A phenylalanine on one of the target's helices meets the starting binder in two ways: its ring lies against nonpolar side chains, and its backbone hydrogen-bonds to a loop. The target is a DUF6471 domain-containing protein from Comamonadaceae, possibly just one domain of it.

Target sequence: MRTRDSDFYAKHAKALVKDIREQKEVSYKELARKLEPENAHDGDVDVQMLINRVNKGKFSFAFALELLAALGVKSIDIPVPPQKRPKP

The starting design is a 90-residue minibinder: GPAIERYRRLGEERYRVPLAAADPEASRRALAEAFRPGVSREEKRRQLREGFPKMSPEAIDILLDSADGGRNPTYEEFAEQVRRLARARQ

That phenylalanine is target F61. Elsewhere, binder strand 1 pairs with target I76 and I78, while binder helix 5 rests against target Y9, A13 and I78. Nothing here is measured: structures and binding effects alike are computational predictions. Each variant is made from, and compared with, the best design so far, called the incumbent.

## Charges on helix 5

Q: What does E80R/R83A do, reversing one charge and removing another?

A: Predicted affinity rises sharply, and this variant becomes the incumbent. Binder R80 keeps the glutamate's contact with target Y9 and adds S6. Binder A83 gives up a salt bridge to target D5 and lies against Y9 and V80, while binder R16 gains a salt bridge to target D77. A small side chain may let the helix settle closer, but neither mutation is tested alone.

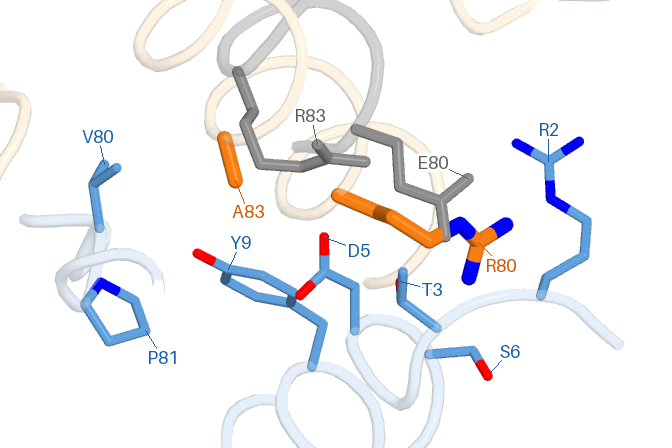
E80R/R83A near target D5, S6, Y9 and V80, with old side chains gray, new ones orange and target residues blue. Here and below, any dashes link polar atoms that lie close in one sampled model; only those that persist from model to model count as bonds in the text.

## Strand, loop and helix

Q: How does R14N/P73I/E76A/R87E fare?

A: It ranks better, and all four mutations carry forward. Binder N14 adds target D77 to its P79 contact, I73 preserves the backbone bond to target F61, and A76 keeps target Y9 but leaves A10. Binder E87 only grazes target V80, surrendering the arginine's bonds to D5 and P81. On helix 1, binder R6 gains a salt bridge to target E22, and Y7 reaches target H12 and A15. Those gains may outweigh the losses, though no single mutation can take credit.

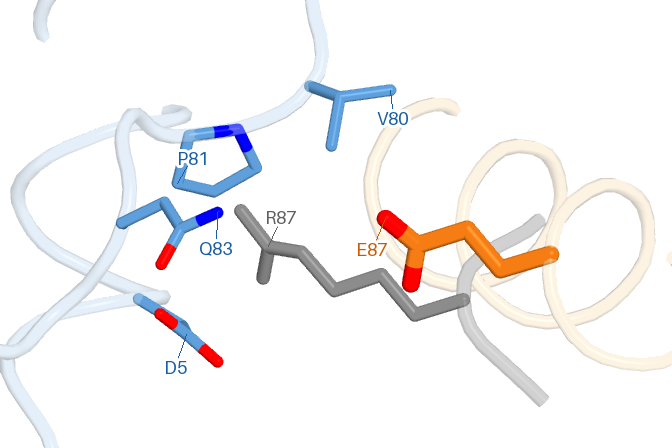
R87E with target D5, V80, P81 and Q83.

## Aromatics and a proline

Q: What follows from G11Y/Y15F/L31Y/V82P?

A: Computed binding goes down steeply. The binder shifts, F15 loses the backbone bond to target I78, and P82 loses valine's contact with that same residue. Binder Y11 now meets target I78 and V80, and Y31 keeps leucine's partners. Proline, lacking a backbone NH, may disrupt helix 5, but it is only one suspect.

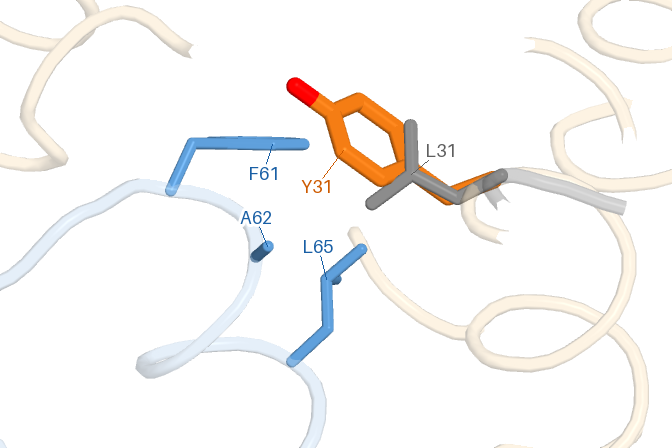
L31Y beside target F61, A62 and L65.

## One hydroxyl

Q: Y75F removes just a hydroxyl from helix 5. Which way does the prediction move?

A: Predicted affinity is lower. The ring still sits among target A13, L16, F59, F61, A64 and I76, but the hydrogen bond to target H12 disappears, as do some helix 1 contacts. This largely nonpolar pocket seems to reward a polar tip for its histidine.

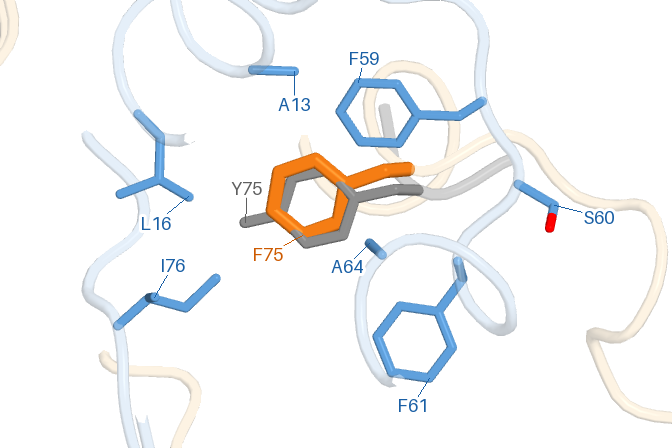
Y75F among target A13, L16, F59, F61, A64 and I76.

## Helix 1 and strand 1

Q: How does R6K/N14G compare with the incumbent?

A: It is predicted to bind more weakly. Although still positive, binder K6 holds neither of arginine's salt bridges to target D19 and E22. Binder G14 loses the contacts with target D77 and P79. Arginine's broad charged group may span two acids better, and glycine may loosen the strand; the effects cannot be separated.

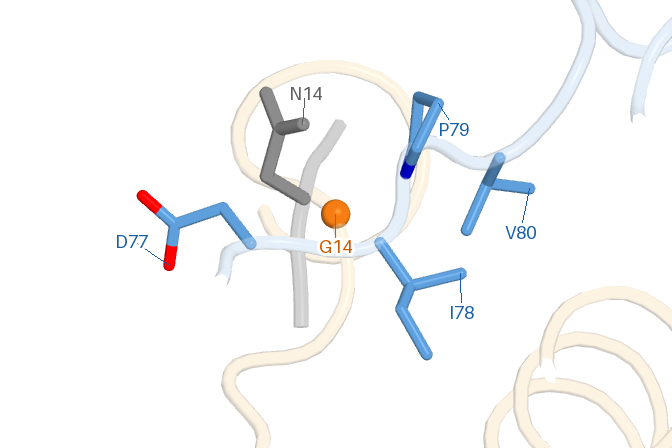
N14G alongside target D77, I78, P79 and V80.

## Related side chains

Q: What about I73V/F78W/R80K/A83S, in and just before helix 5?

A: The variant ranks worse. Binder V73 retains the backbone bond to target F61, and K80 stays on target Y9. Binder W78 adds a contact with target I78, and S83 adds a hydrogen bond to target Y9. These contacts do not explain the decline.

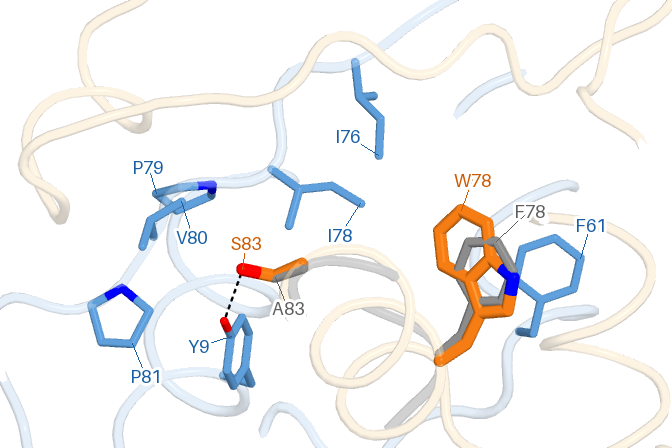
A83S and F78W with target Y9, F61, I78 and V80.

## Aspartate at 75

Q: What happens when Y75D puts a short acid on helix 5?

A: Predicted affinity falls a long way. The binder can no longer be placed reliably on the target. Aspartate probably leaves the tyrosine's pocket mostly empty, while bringing a charge that is costly to take out of water.

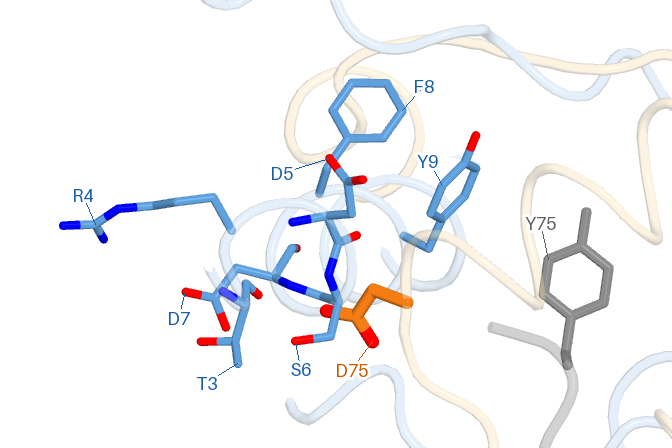
Y75D laid onto the earlier design's pose, with target residues T3 through Y9.

## Glutamate at 79

Q: One helical turn along, what does A79E do?

A: It ranks far worse. Binder E79 keeps alanine's contacts with target Y9 and I78 and even hydrogen-bonds to H12, but helix 1 loses interactions with target L16, D19 and E22. Crowding a charge into this space likely costs more than the new bond repays.

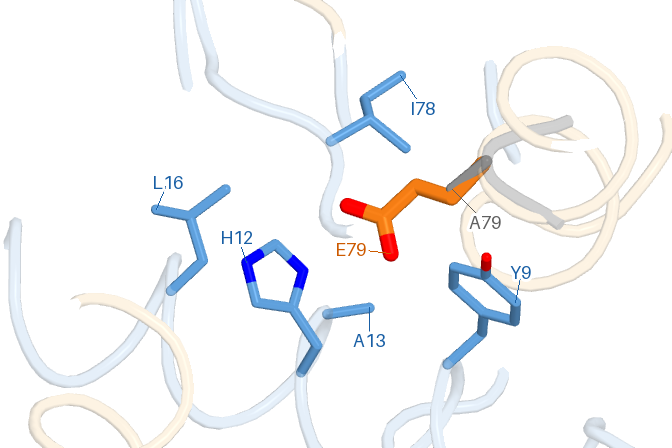
A79E with target Y9, H12, L16 and I78.

## Two loops

Q: Where does G11W/A22E land?

A: Computed binding goes down. Binder G11 only brushes the target, whereas W11 touches and hydrogen-bonds to target D77. Binder position 22 stays at the fringe of target K74. Meanwhile binder R6 loses target E22, and Y7 loses target H12 and A15, suggesting that the bulky ring displaces helix 1.

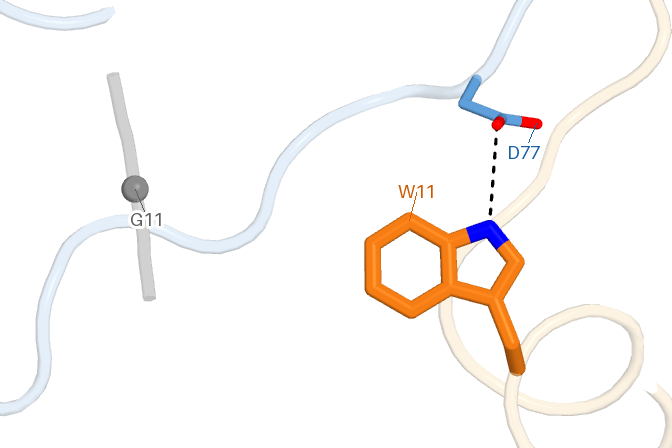
G11W near target D77, with the old binder laid onto the new pose.

## Strand 1 and helix 5

Q: What is the effect of R16A/Y75E?

A: Predicted affinity is much lower. No dependable arrangement of the complex emerges. Alanine cannot form binder R16's salt bridge to target D77, and glutamate lacks the ring of binder Y75. Given Y75D, the acid could be enough to explain this, though R16A may contribute.

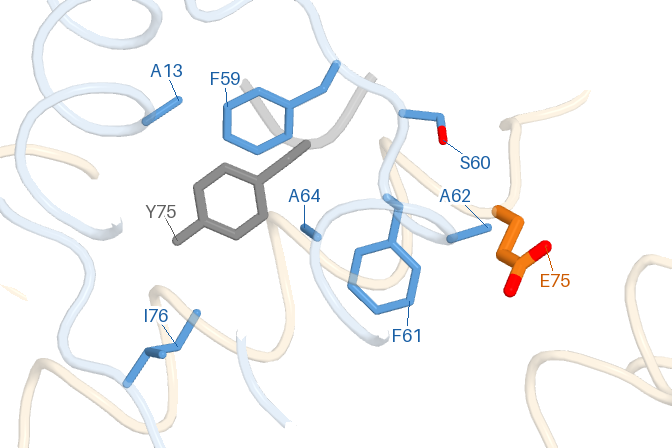
Y75E laid onto the earlier design's pose, with target A13, F59, F61, A64 and I76.

## Scattered positions

Q: How does Y7F/A21G/N72K/R80Q do?

A: This variant is predicted to bind more weakly. Binder Y7 lies along target H12, A15, L16, D19 and I20 and hydrogen-bonds to the backbone of target D77. Binder F7 moves toward target F8, K11 and P79, perhaps because that tether is gone. Binder G21 has no lasting contact, K72 skims target S60, and Q80 keeps target Y9 while adding R4, D5 and S6. The cause is not isolated.

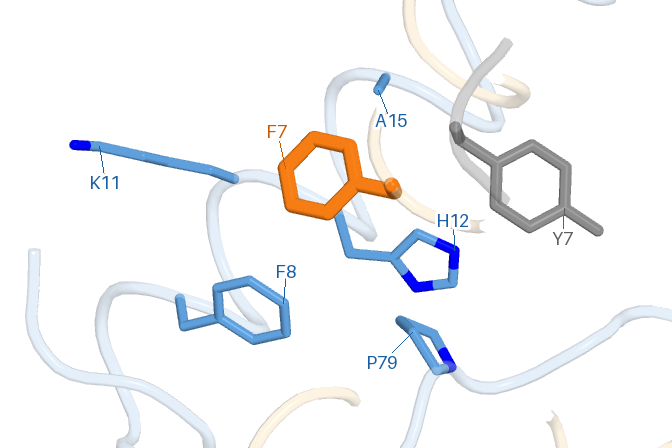
Y7F with target F8, K11, H12, A15 and P79, the old binder laid onto the new pose.

## Tryptophan at 73

Q: What does I73W do in the loop before helix 5?

A: Predicted affinity falls sharply. Tryptophan makes the same backbone bond to target F61 as isoleucine. Elsewhere, binder Y15 loses its contact with target V80, while binder R16 and F35 gain target S75 and A62, respectively. The large ring may strain the loop, but the contacts hardly account for so large a drop.

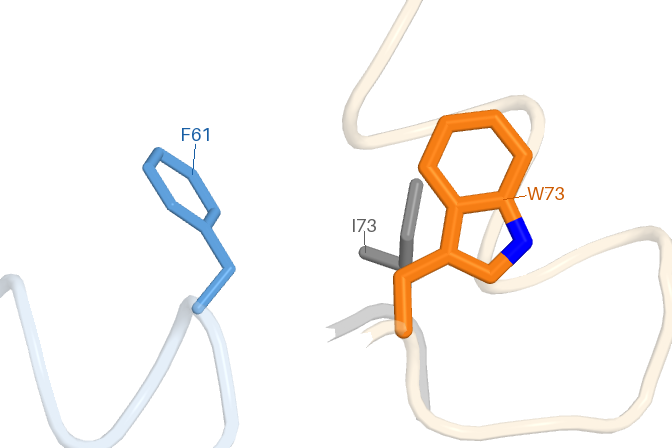
I73W beside target F61.

## Redistributing bulk

Q: Y15V/L31V/N72Y/A76W shrinks two side chains and enlarges two. With what result?

A: It ranks far worse. Its placement is too uncertain to read new contacts. In the incumbent, binder Y15 lies on target V80, L31 on target F61, A62 and L65, and A76 on target Y9, while binder N72 has no consistent partner. Lost packing and new crowding are both plausible.

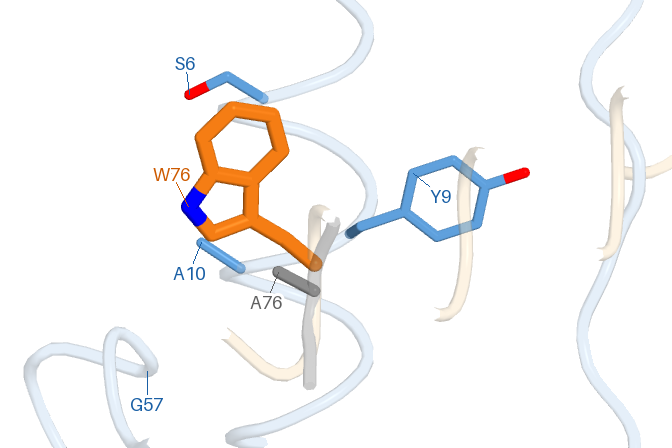
A76W with target S6, Y9, A10 and G57.

## Isoleucines on the strand

Q: How does the design respond to E13I/V17I?

A: Computed binding goes down. Binder I17 keeps its backbone bond to target I76 and adds packing there. Binder I13, however, loses the backbone bond to target V80 and touches D77 instead, and helix 1 sheds contacts. Isoleucine usually suits strands, yet this pairing appears to fray at one end.

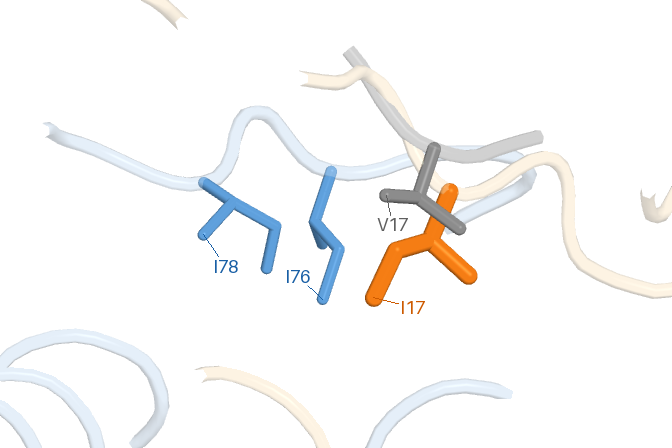
V17I against target I76 and I78.

## Valine at 11

Q: What does G11V do, between helix 1 and strand 1?

A: Predicted affinity is lower. Valine merely grazes target V80, and helix 1 loses its contacts from R6 to target E22 and from Y7 to target H12 and A15. The same losses accompany tyrosine and tryptophan here, so glycine probably permits a turn or close approach that positions the helix.

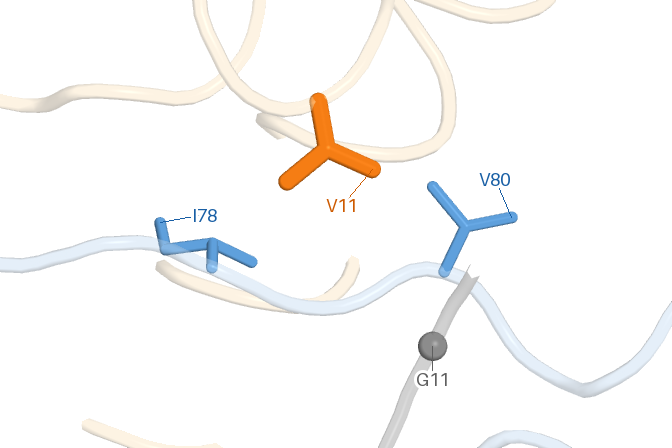
G11V near target I78 and V80, with the old binder laid onto the new pose.

## Nonpolar changes on two helices

Q: What comes of R6L/A76F?

A: It is predicted to bind far more weakly. No trustworthy binding mode is found. Leucine cannot replace binder R6's salt bridges to target D19 and E22, and phenylalanine may crowd target Y9 where alanine fits. Both variants with a ring at binder position 76 fare badly, although neither isolates it.

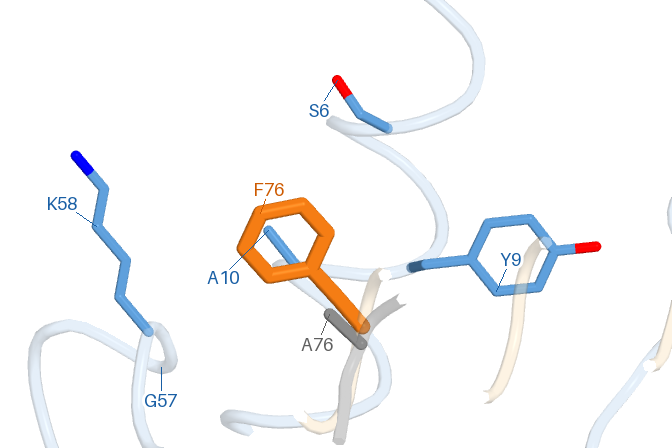
A76F with target S6, Y9, A10, G57 and K58.

## A pair of valines

Q: How does L31V/A79V, on helices 2 and 5, turn out?

A: Predicted affinity falls. Binder V31 keeps target A62 and L65 but no longer reaches F61. Binder V79 still touches target Y9 and I78, yet the binder shifts and helix 1 loses contacts. Valine may be too short at one position, too wide at the other, or both.

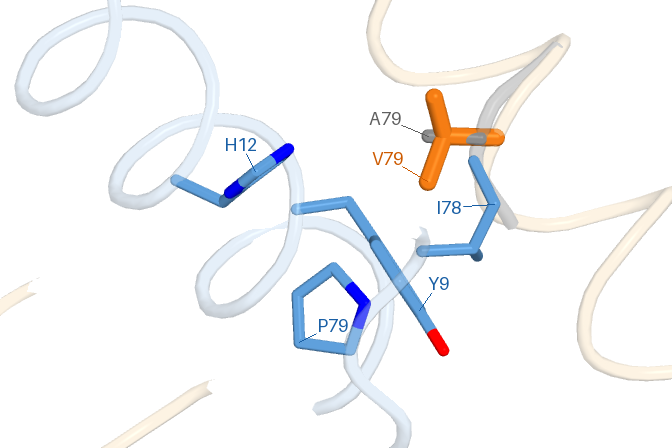
A79V with target Y9, H12, I78 and P79.

## Glycine at 21

Q: What does A21G do alone, in the loop after strand 1?

A: Computed binding goes up, making this variant the incumbent. Alanine and glycine both only brush target K74, but binder L10 gains a contact with target P79. Extra loop freedom may improve the fit, though the local contacts offer no explanation. The earlier decline with A21G therefore likely involves its companion mutations.

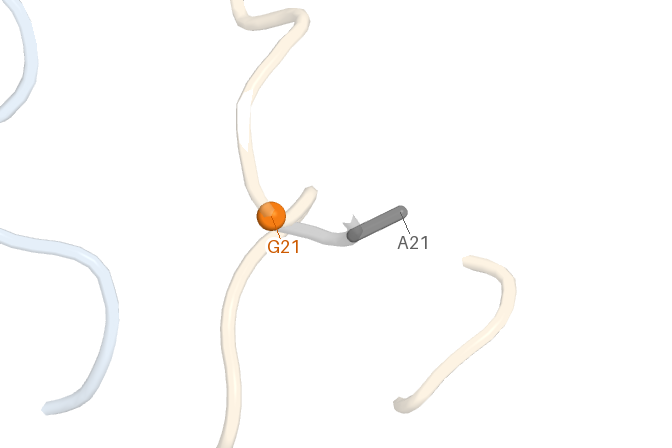
A21G, with no target residue close enough to be drawn.

## What this target wants

The best design carries R14N/A21G/P73I/E76A/E80R/R83A/R87E. It is predicted to bind far more tightly than the start, with a confidently modelled interface.

Its sequence: GPAIERYRRLGEENYRVPLAGADPEASRRALAEAFRPGVSREEKRRQLREGFPKMSPEAIDILLDSADGGRNITYAEFARQVARLAEARQ

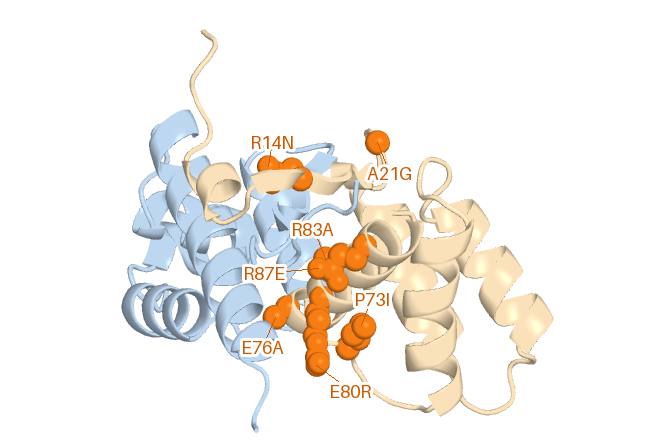
The whole final complex, with the target pale blue, the binder pale orange and side chains that differ from the start as orange spheres.

The predictions favor a tyrosine at binder position 75, filling the pocket beside target F61 and hydrogen-bonding to H12. Nonpolar binder residues L31, F52, L63 and F78 cover target F61. Facing target Y9, the preferred helix has alanines at 76, 79 and 83 and arginine at 80, though much of that evidence comes from combined mutations.

They also favor intact backbone pairing from binder positions 13, 15 and 17 to target V80, I78 and I76. On helix 1, the best design uses R6 to bridge target D19 and E22, and Y7 to lie along the target helix while bonding to the backbone of D77. Glycine is preferred at binder loop positions 11 and 21.

The predictions argue against acids at binder positions 75 and 79, tryptophan at 73 and added bulk at 11. Less certainly, they disfavor large rings at 76 and proline at 82. An added contact is a poor guide by itself, especially when helix 1 or the strand loses its hold in exchange.